A phenylalanine sat on one helix of the target, a four-helix bundle copper-binding protein, with a tyrosine and aliphatic side chains beside it and polar and charged residues around them. An 80-residue minibinder faced this surface, mainly with its first and fourth helices. Every structure and outcome here was computed, with a model's assessment of the predicted interface, rather than an experiment, deciding how each variant fared.

Target sequence: MIWNKAIYDTLTGCAALCDETATESSRSNDIENWYRFIFLNLDCADLCRQVAMLYVRGSENTRLLAQACIDVCEKCAGEAQQFSSERAQQVYAMCQQTILSCSKILSMSTGDEPSAPTQATPASLFYGIDLRDALYN

Starting binder sequence: FKSGLSRPSLRAKGRVFKQFVEVFARRNGVEAEVDAETFENFPGFVDEFSARLSPKDRRLFRFHAAKLQPYAEEIAEVLR

Predicted starting complex, target first:
Amino acid sequence: MIWNKAIYDTLTGCAALCDETATESSRSNDIENWYRFIFLNLDCADLCRQVAMLYVRGSENTRLLAQACIDVCEKCAGEAQQFSSERAQQVYAMCQQTILSCSKILSMSTGDEPSAPTQATPASLFYGIDLRDALYN
Amino acid sequence: FKSGLSRPSLRAKGRVFKQFVEVFARRNGVEAEVDAETFENFPGFVDEFSARLSPKDRRLFRFHAAKLQPYAEEIAEVLR
């Protein structure tokens, strides 16, 4: 099975960014206004990691999770727009990239797979920081 | 119940809960510490800590803590 490394890297990078964002947002004294954003980021990270795992092993169920991931990334990106911080802007951009990557997964699983490998997404340059929140791990 | 989530995901949930406790403790003038043992008896910790909060903060804290309760056992495992 051939899978696109750029799609995988986008998913895992989005997961790392969302986990770090939830952690950073939870330090706010105004936590009532951040709860939705915090938990949307945690959900988005979880879904991105699950899609990445199913995607690389060629699971027939990757399509189902990719659709859910799109839906949650849309909610997370929408909530990010309620905040003006640089981190919220980063989440917005990463969620949009992830939506595109998941959409590629959906288009491949609904028809004949392209005969050539999918072009790599430049997600790694976007995440020059280690976006896995588990540097300690 | 086991979610099967990755270690980074579970650690992030643990950190978010620790921050919840720190914020609510500060708002209510109480002290608390979160570690792996906290997650081993998560309902007990939530009951004991929330009882020291104002009635409004007790409801808010318990509402959000409940979202993390299903992961408590797994979080404890990754924090050991």

Each step made substitutions in the working design, the best binder up to that point, and was compared with it.

The first step made V16K in the binder's first helix, where valine nestled among target A22, S26, I38 and L42. The variant came out far behind in the prediction and was dropped. It could not be placed reliably on the target, probably because a long, charged side chain suited this largely nonpolar spot poorly.

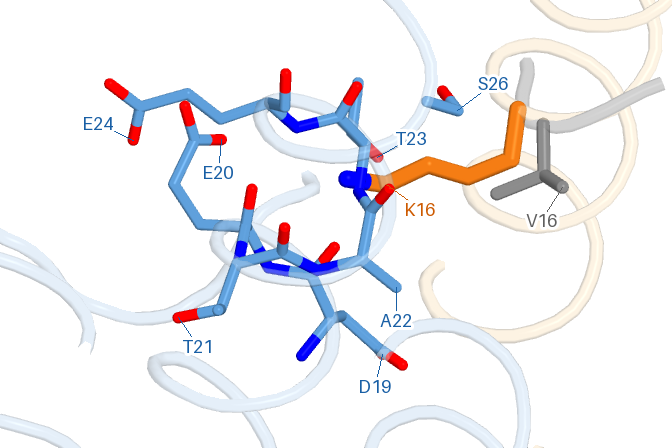
V16K overlaid on the earlier pose near target A22, T23 and S26, with the old side chain gray, the new one orange and target residues blue. Here and below, any dashes link polar atoms that lie close in one sampled model; the text follows the consensus of the predictions, so the two can differ.

K13V and F24W were tried together. Binder K13 lay against target L42 and formed a salt bridge with D46, while binder F24 touched target I31. The pair fell far behind, leaving no trustworthy model of the complex. Valine lacks lysine's reach and charge, and tryptophan needs more room than phenylalanine, so either could have been responsible.

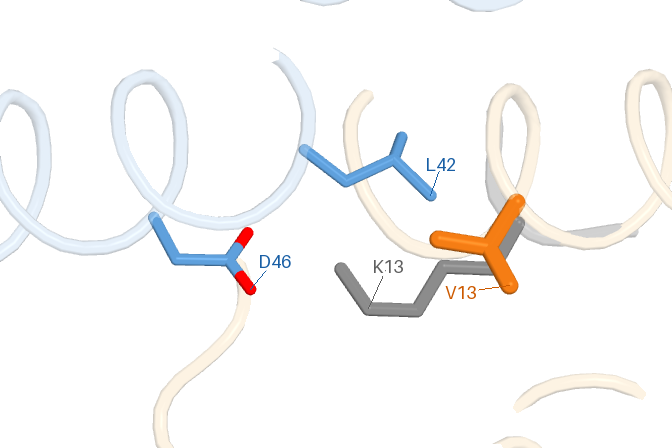
K13V overlaid on the earlier pose, beside target L42 and D46.

Next came S6T and L68E. Binder S6, in a loop, grazed target R49, and L68, in the binder's fourth helix, rested on target F39, the phenylalanine of the site. The prediction put this variant far behind. Its position on the target was uncertain. A carboxylate against an aromatic face was a plausible cause, although L68E was not tested alone.

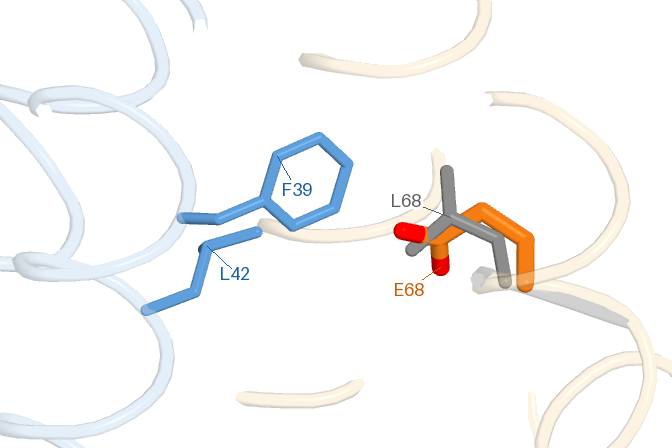
L68E overlaid on the earlier pose, beside target F39 and L42.

P8V and R27N changed opposite ends of the first helix. Binder P8 brushed target D19 and R49, and binder R27 formed a salt bridge with target E32. This combination also finished far behind. The valine packed against target R49, the asparagine only skimmed target N29, and binder K13 lost contact with target L42. The helix may have settled differently, but the loss could not be assigned to either substitution.

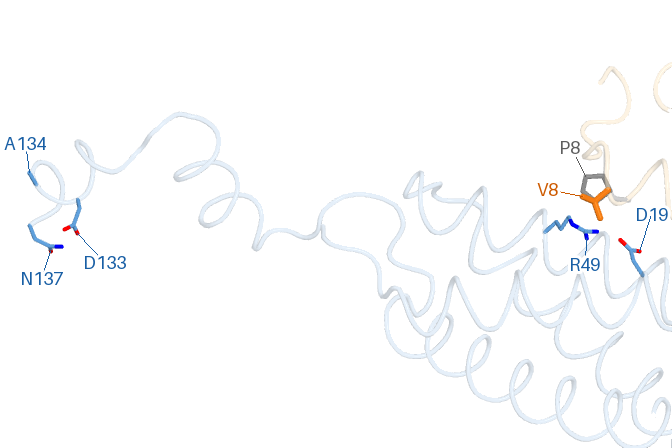
P8V with nearby target residues, including D19 and R49.

The following step combined R15Y with V16N. Binder R15 lay against target T23 and hydrogen-bonded to it, while binder V16 sat among target A22, S26, I38 and L42. The variant trailed by a wide margin, with no dependable placement. As with lysine earlier, a polar group at position 16 may have been costly to bury, though the tyrosine could have contributed.

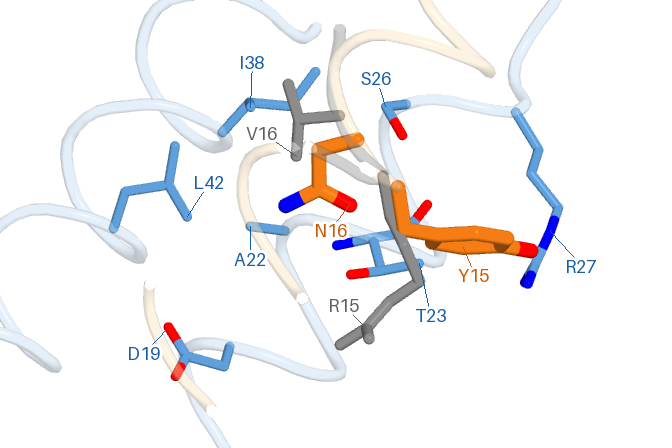
V16N and R15Y overlaid on the earlier pose, near target A22, T23, S26, I38 and L42.

Q19N shortened a binder side chain that leaned on target S26 and R27. It came out far ahead in the prediction and entered the working design. Asparagine kept that packing and added hydrogen bonds to target S26 and the backbone of target T23. Farther along, binder V23 gained contact with target S28 and N29, and binder R27 bonded to the backbone of target N29. Removing a methylene apparently positioned the amide to meet its partners and let the helix sit more snugly.

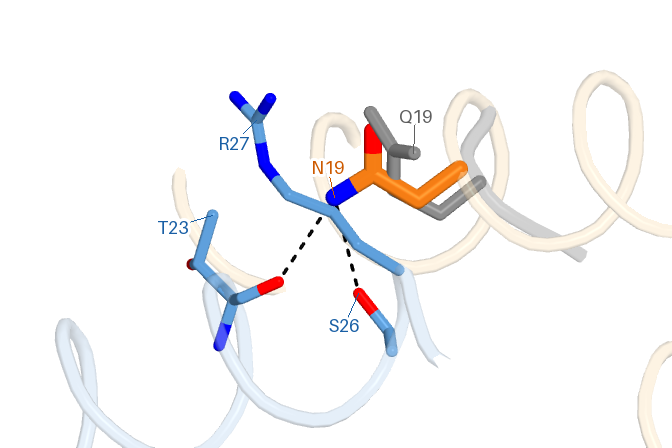
Q19N beside target T23, S26 and R27.

A12L enlarged the binder alanine that touched target D19. The result landed far behind the new working design. Leucine still touched D19, and binder V23 and R27 gained packing on target I31 and N29, respectively. However, binder K13 came away from target L42, and binder V16 from target A22 and I38. The extra bulk probably propped this part of the helix off the surface.

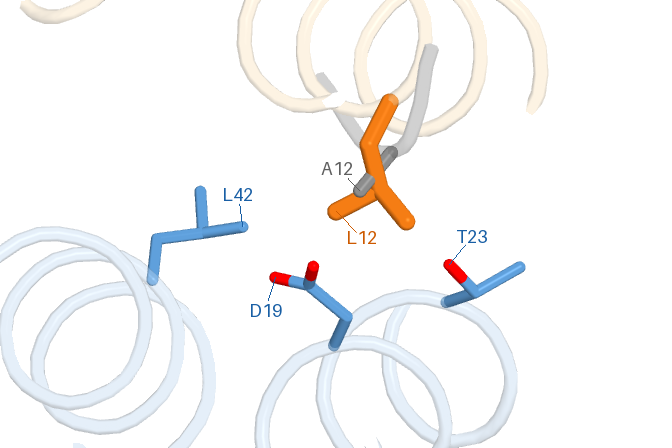
A12L among target D19, T23 and L42.

In the fourth helix, K56H replaced a binder lysine that only just reached target E32. The prediction was about level, and lysine stayed. Histidine made similarly faint contact, suggesting that little depended on this peripheral side chain.

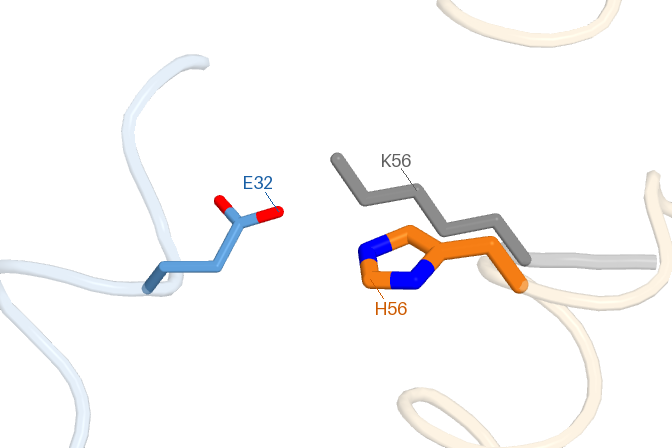
K56H near target E32.

K13Y was then paired with V23E. Binder K13 spanned target L42 and D46, and binder V23 lay along target R27, S28 and N29. Together they came out far behind. Tyrosine kept the L42 contact but traded the D46 salt bridge for a hydrogen bond, and glutamate packed against target N29 and I31. Binder P8 and S9 gained contacts with target R49, while binder V16 lost target L42 and binder R26 lost its hydrogen bond to target N29. Both substitutions made the binder more negative, which may have been unwelcome on a surface bearing D46 and E32.

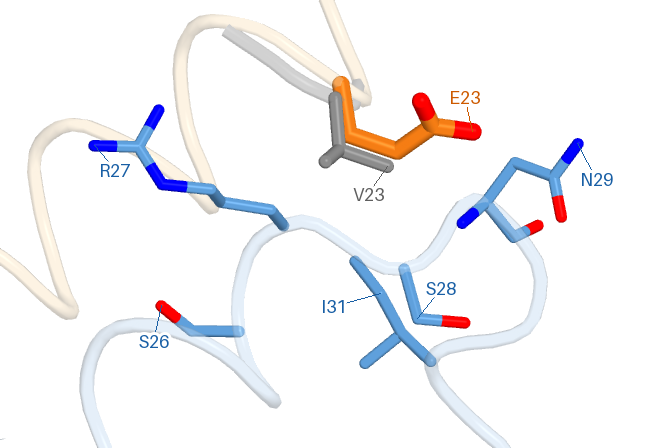
V23E beside target S26, R27, S28, N29 and I31.

V23Q altered the same valine along target R27 to N29, accompanied by K67W, whose lysine rested on target F39. The prediction placed the pair behind. Tryptophan kept the F39 contact, and glutamine touched target I31 and bonded to the backbone of target R27, but binder R26 and R27 lost their hydrogen bonds to target N29. A longer side chain at position 23 may have disturbed the fit against this loop, although the tryptophan's share was unknown.

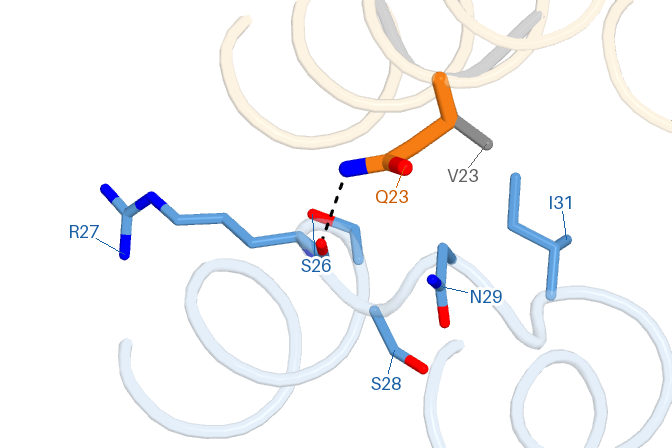
V23Q near target R27, N29 and I31, with the old binder overlaid on the new pose.

F42Y and E48R changed residues in the binder's third helix, neither in sustained contact with the target. The variant ran roughly even and was not kept. The new side chains made no lasting contact either, which likely explained the indifference.

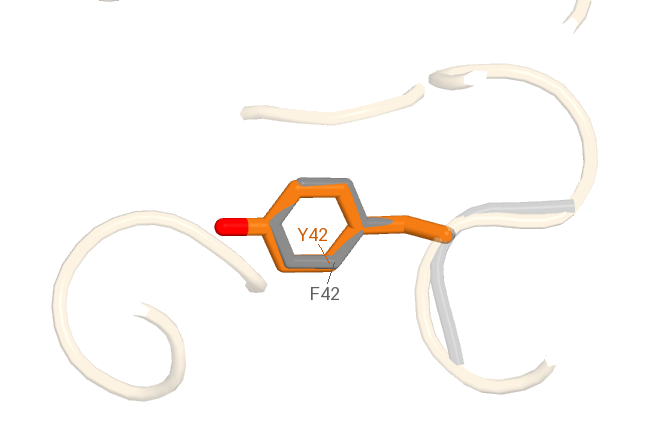
F42Y, with the old binder overlaid on the new pose and no target residue close enough to draw.

S6D and S9N followed. Binder S6 grazed target R49, and binder S9 hydrogen-bonded to target D46. The prediction scarcely moved, so both serines remained. Aspartate still only grazed R49, whereas asparagine packed against and bonded to both D46 and R49. Binder P8 also gained target R49, while binder V23 lost target N29. Added polar contacts may have done little more than repay the cost of displacing water.

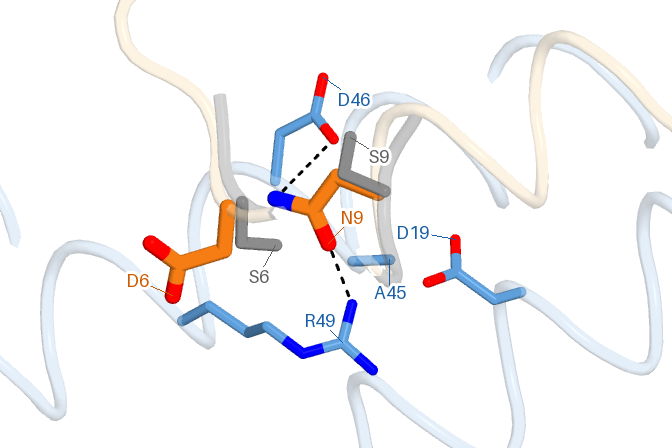
S9N and S6D near target D19, A45, D46 and R49.

F24V removed a binder aromatic ring that lay on target I31. The variant came out neither ahead nor behind, and phenylalanine was retained. Valine hardly reached I31, but binder V23 and L60 now packed against it, while binder F20 lost contact with target S26. The neighbors seemed able to cover for the missing ring.

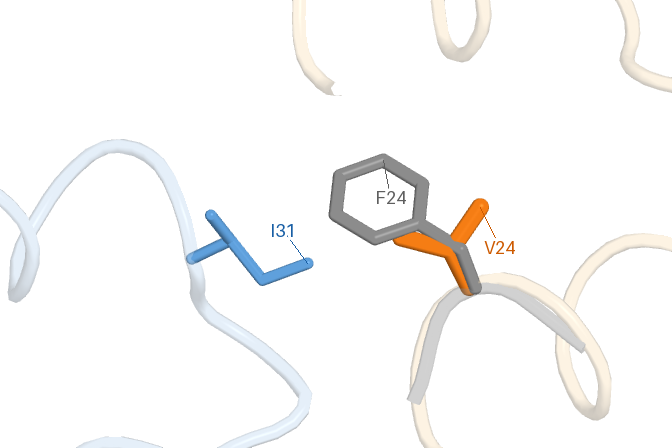
F24V beside target I31.

A12E and R15Q replaced binder residues that touched target D19 and T23, respectively. The prediction left this pair far behind. Glutamate lay against D19 and hydrogen-bonded to T23, which glutamine scarcely reached. A larger, acidic residue next to an aspartate was a likely liability, consistent with the size effect suggested by A12L, but losing the arginine's packing may also have mattered.

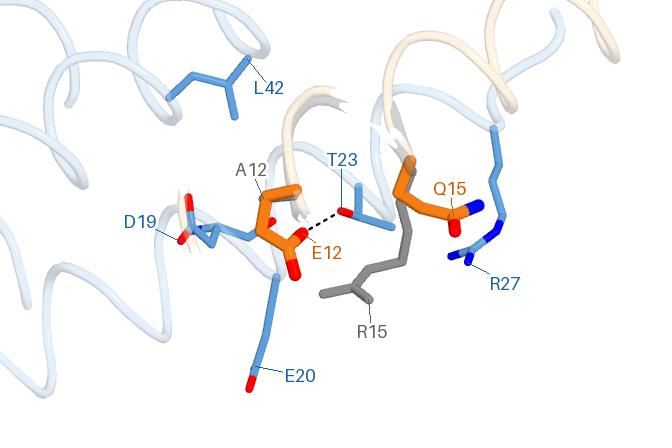
A12E and R15Q near target D19, E20, T23 and R27.

H64Y and E74D were made in the fourth helix, where binder H64 leaned on target Y35 and binder E74 had no persistent target contact. The pair came out ahead in the prediction, and both joined the working design. Tyrosine kept the Y35 contact and also reached target I31, while aspartate stayed off the interface. Broader coverage of the nonpolar patch by the larger ring was the likelier explanation, though neither substitution was isolated.

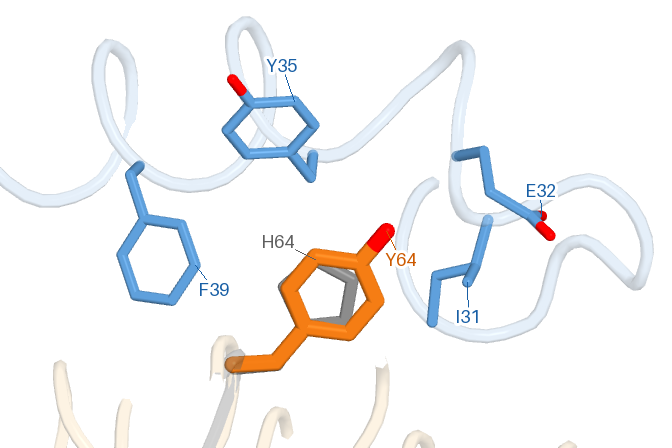
H64Y among target I31, E32, Y35 and F39.

K56Y revisited a binder lysine that now had no consistent contact with the target. The outcome was essentially a tie, and the substitution was set aside. Tyrosine formed a hydrogen bond to target E32, but at the rim of the interface, water could probably serve as well.

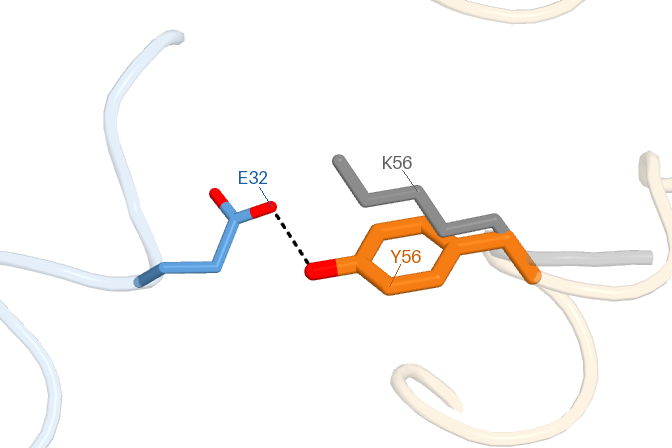
K56Y near target E32.

R27M replaced the binder arginine that packed against target N29, bonded to its backbone and formed a salt bridge with target E32. The variant held level in the prediction, and arginine stayed. Methionine only brushed N29, but binder D57 was no longer close to the similarly charged target E32. Relief of that repulsion may have offset the lost contacts, or those contacts may have been worth little.

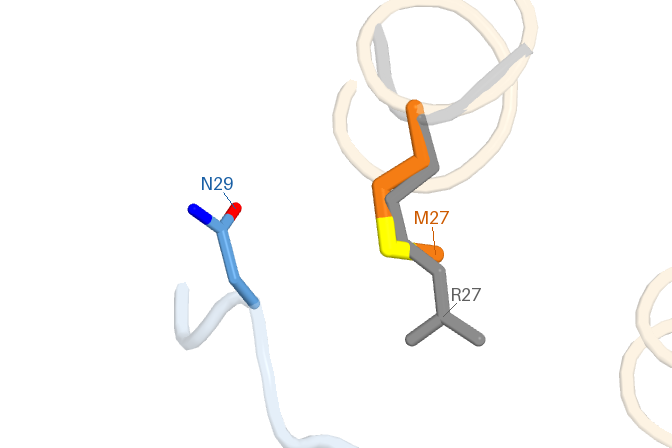
R27M beside target N29, with the old binder overlaid on the new pose.

A66R lengthened a residue in the binder's fourth helix that made no stable target contact. No appreciable change followed, and the working design kept alanine. Arginine found no regular partner on the target either, presumably because the position lay outside the binding face.

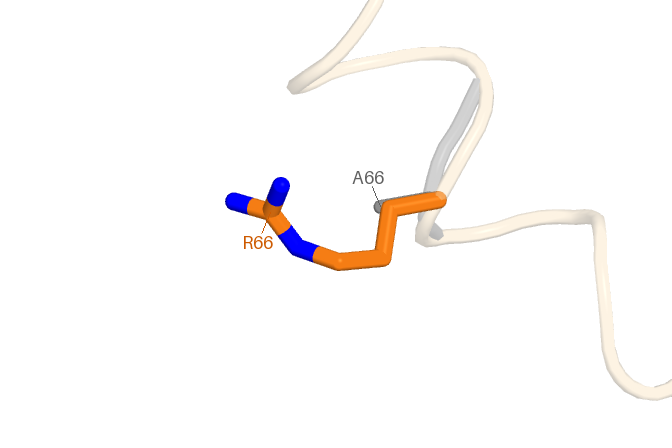
A66R, with no target residue close enough to draw.

The best design overall carried Q19N, H64Y and E74D. It came out far ahead of the starting binder in the prediction, and its interface was modelled with confidence.

Final binder sequence: FKSGLSRPSLRAKGRVFKNFVEVFARRNGVEAEVDAETFENFPGFVDEFSARLSPKDRRLFRFYAAKLQPYAEDIAEVLR

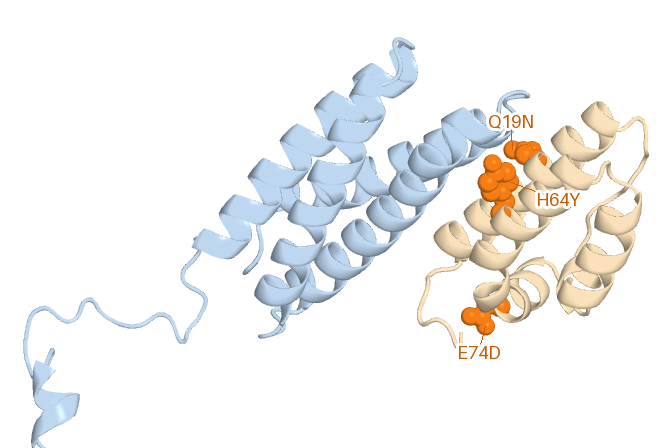
The whole final complex, with the target pale blue, the binder pale orange and side chains that differ from the start as orange spheres.

Against this target, the predictions favored a closely seated first helix. That meant a small residue at binder position 12 opposite target D19, a compact nonpolar one at 16 against target A22, I38 and L42, and a short amide at 19 to bond with target S26 and the T23 backbone. Lysine at binder position 13 supplied both a hydrocarbon stem for target L42 and a charge for target D46, and valine at 23 fitted the target loop around N29, although both were varied only in pairs.

Over the patch formed by target I31, Y35 and F39, the favored design placed binder F20, F63, Y64 and L68, along with K67. Aromatic or aliphatic surfaces seemed suited here, though F20 and F63 were never varied. Binder positions 24, 27, 56 and 66 each tolerated a lone substitution, and extra hydrogen bonds at the rim brought no clear gain. The predictions argued against bulk at binder position 12 and charge at 16 and, less certainly, against acidic side chains at 12, 23 or 68 and the loss of lysine at 13.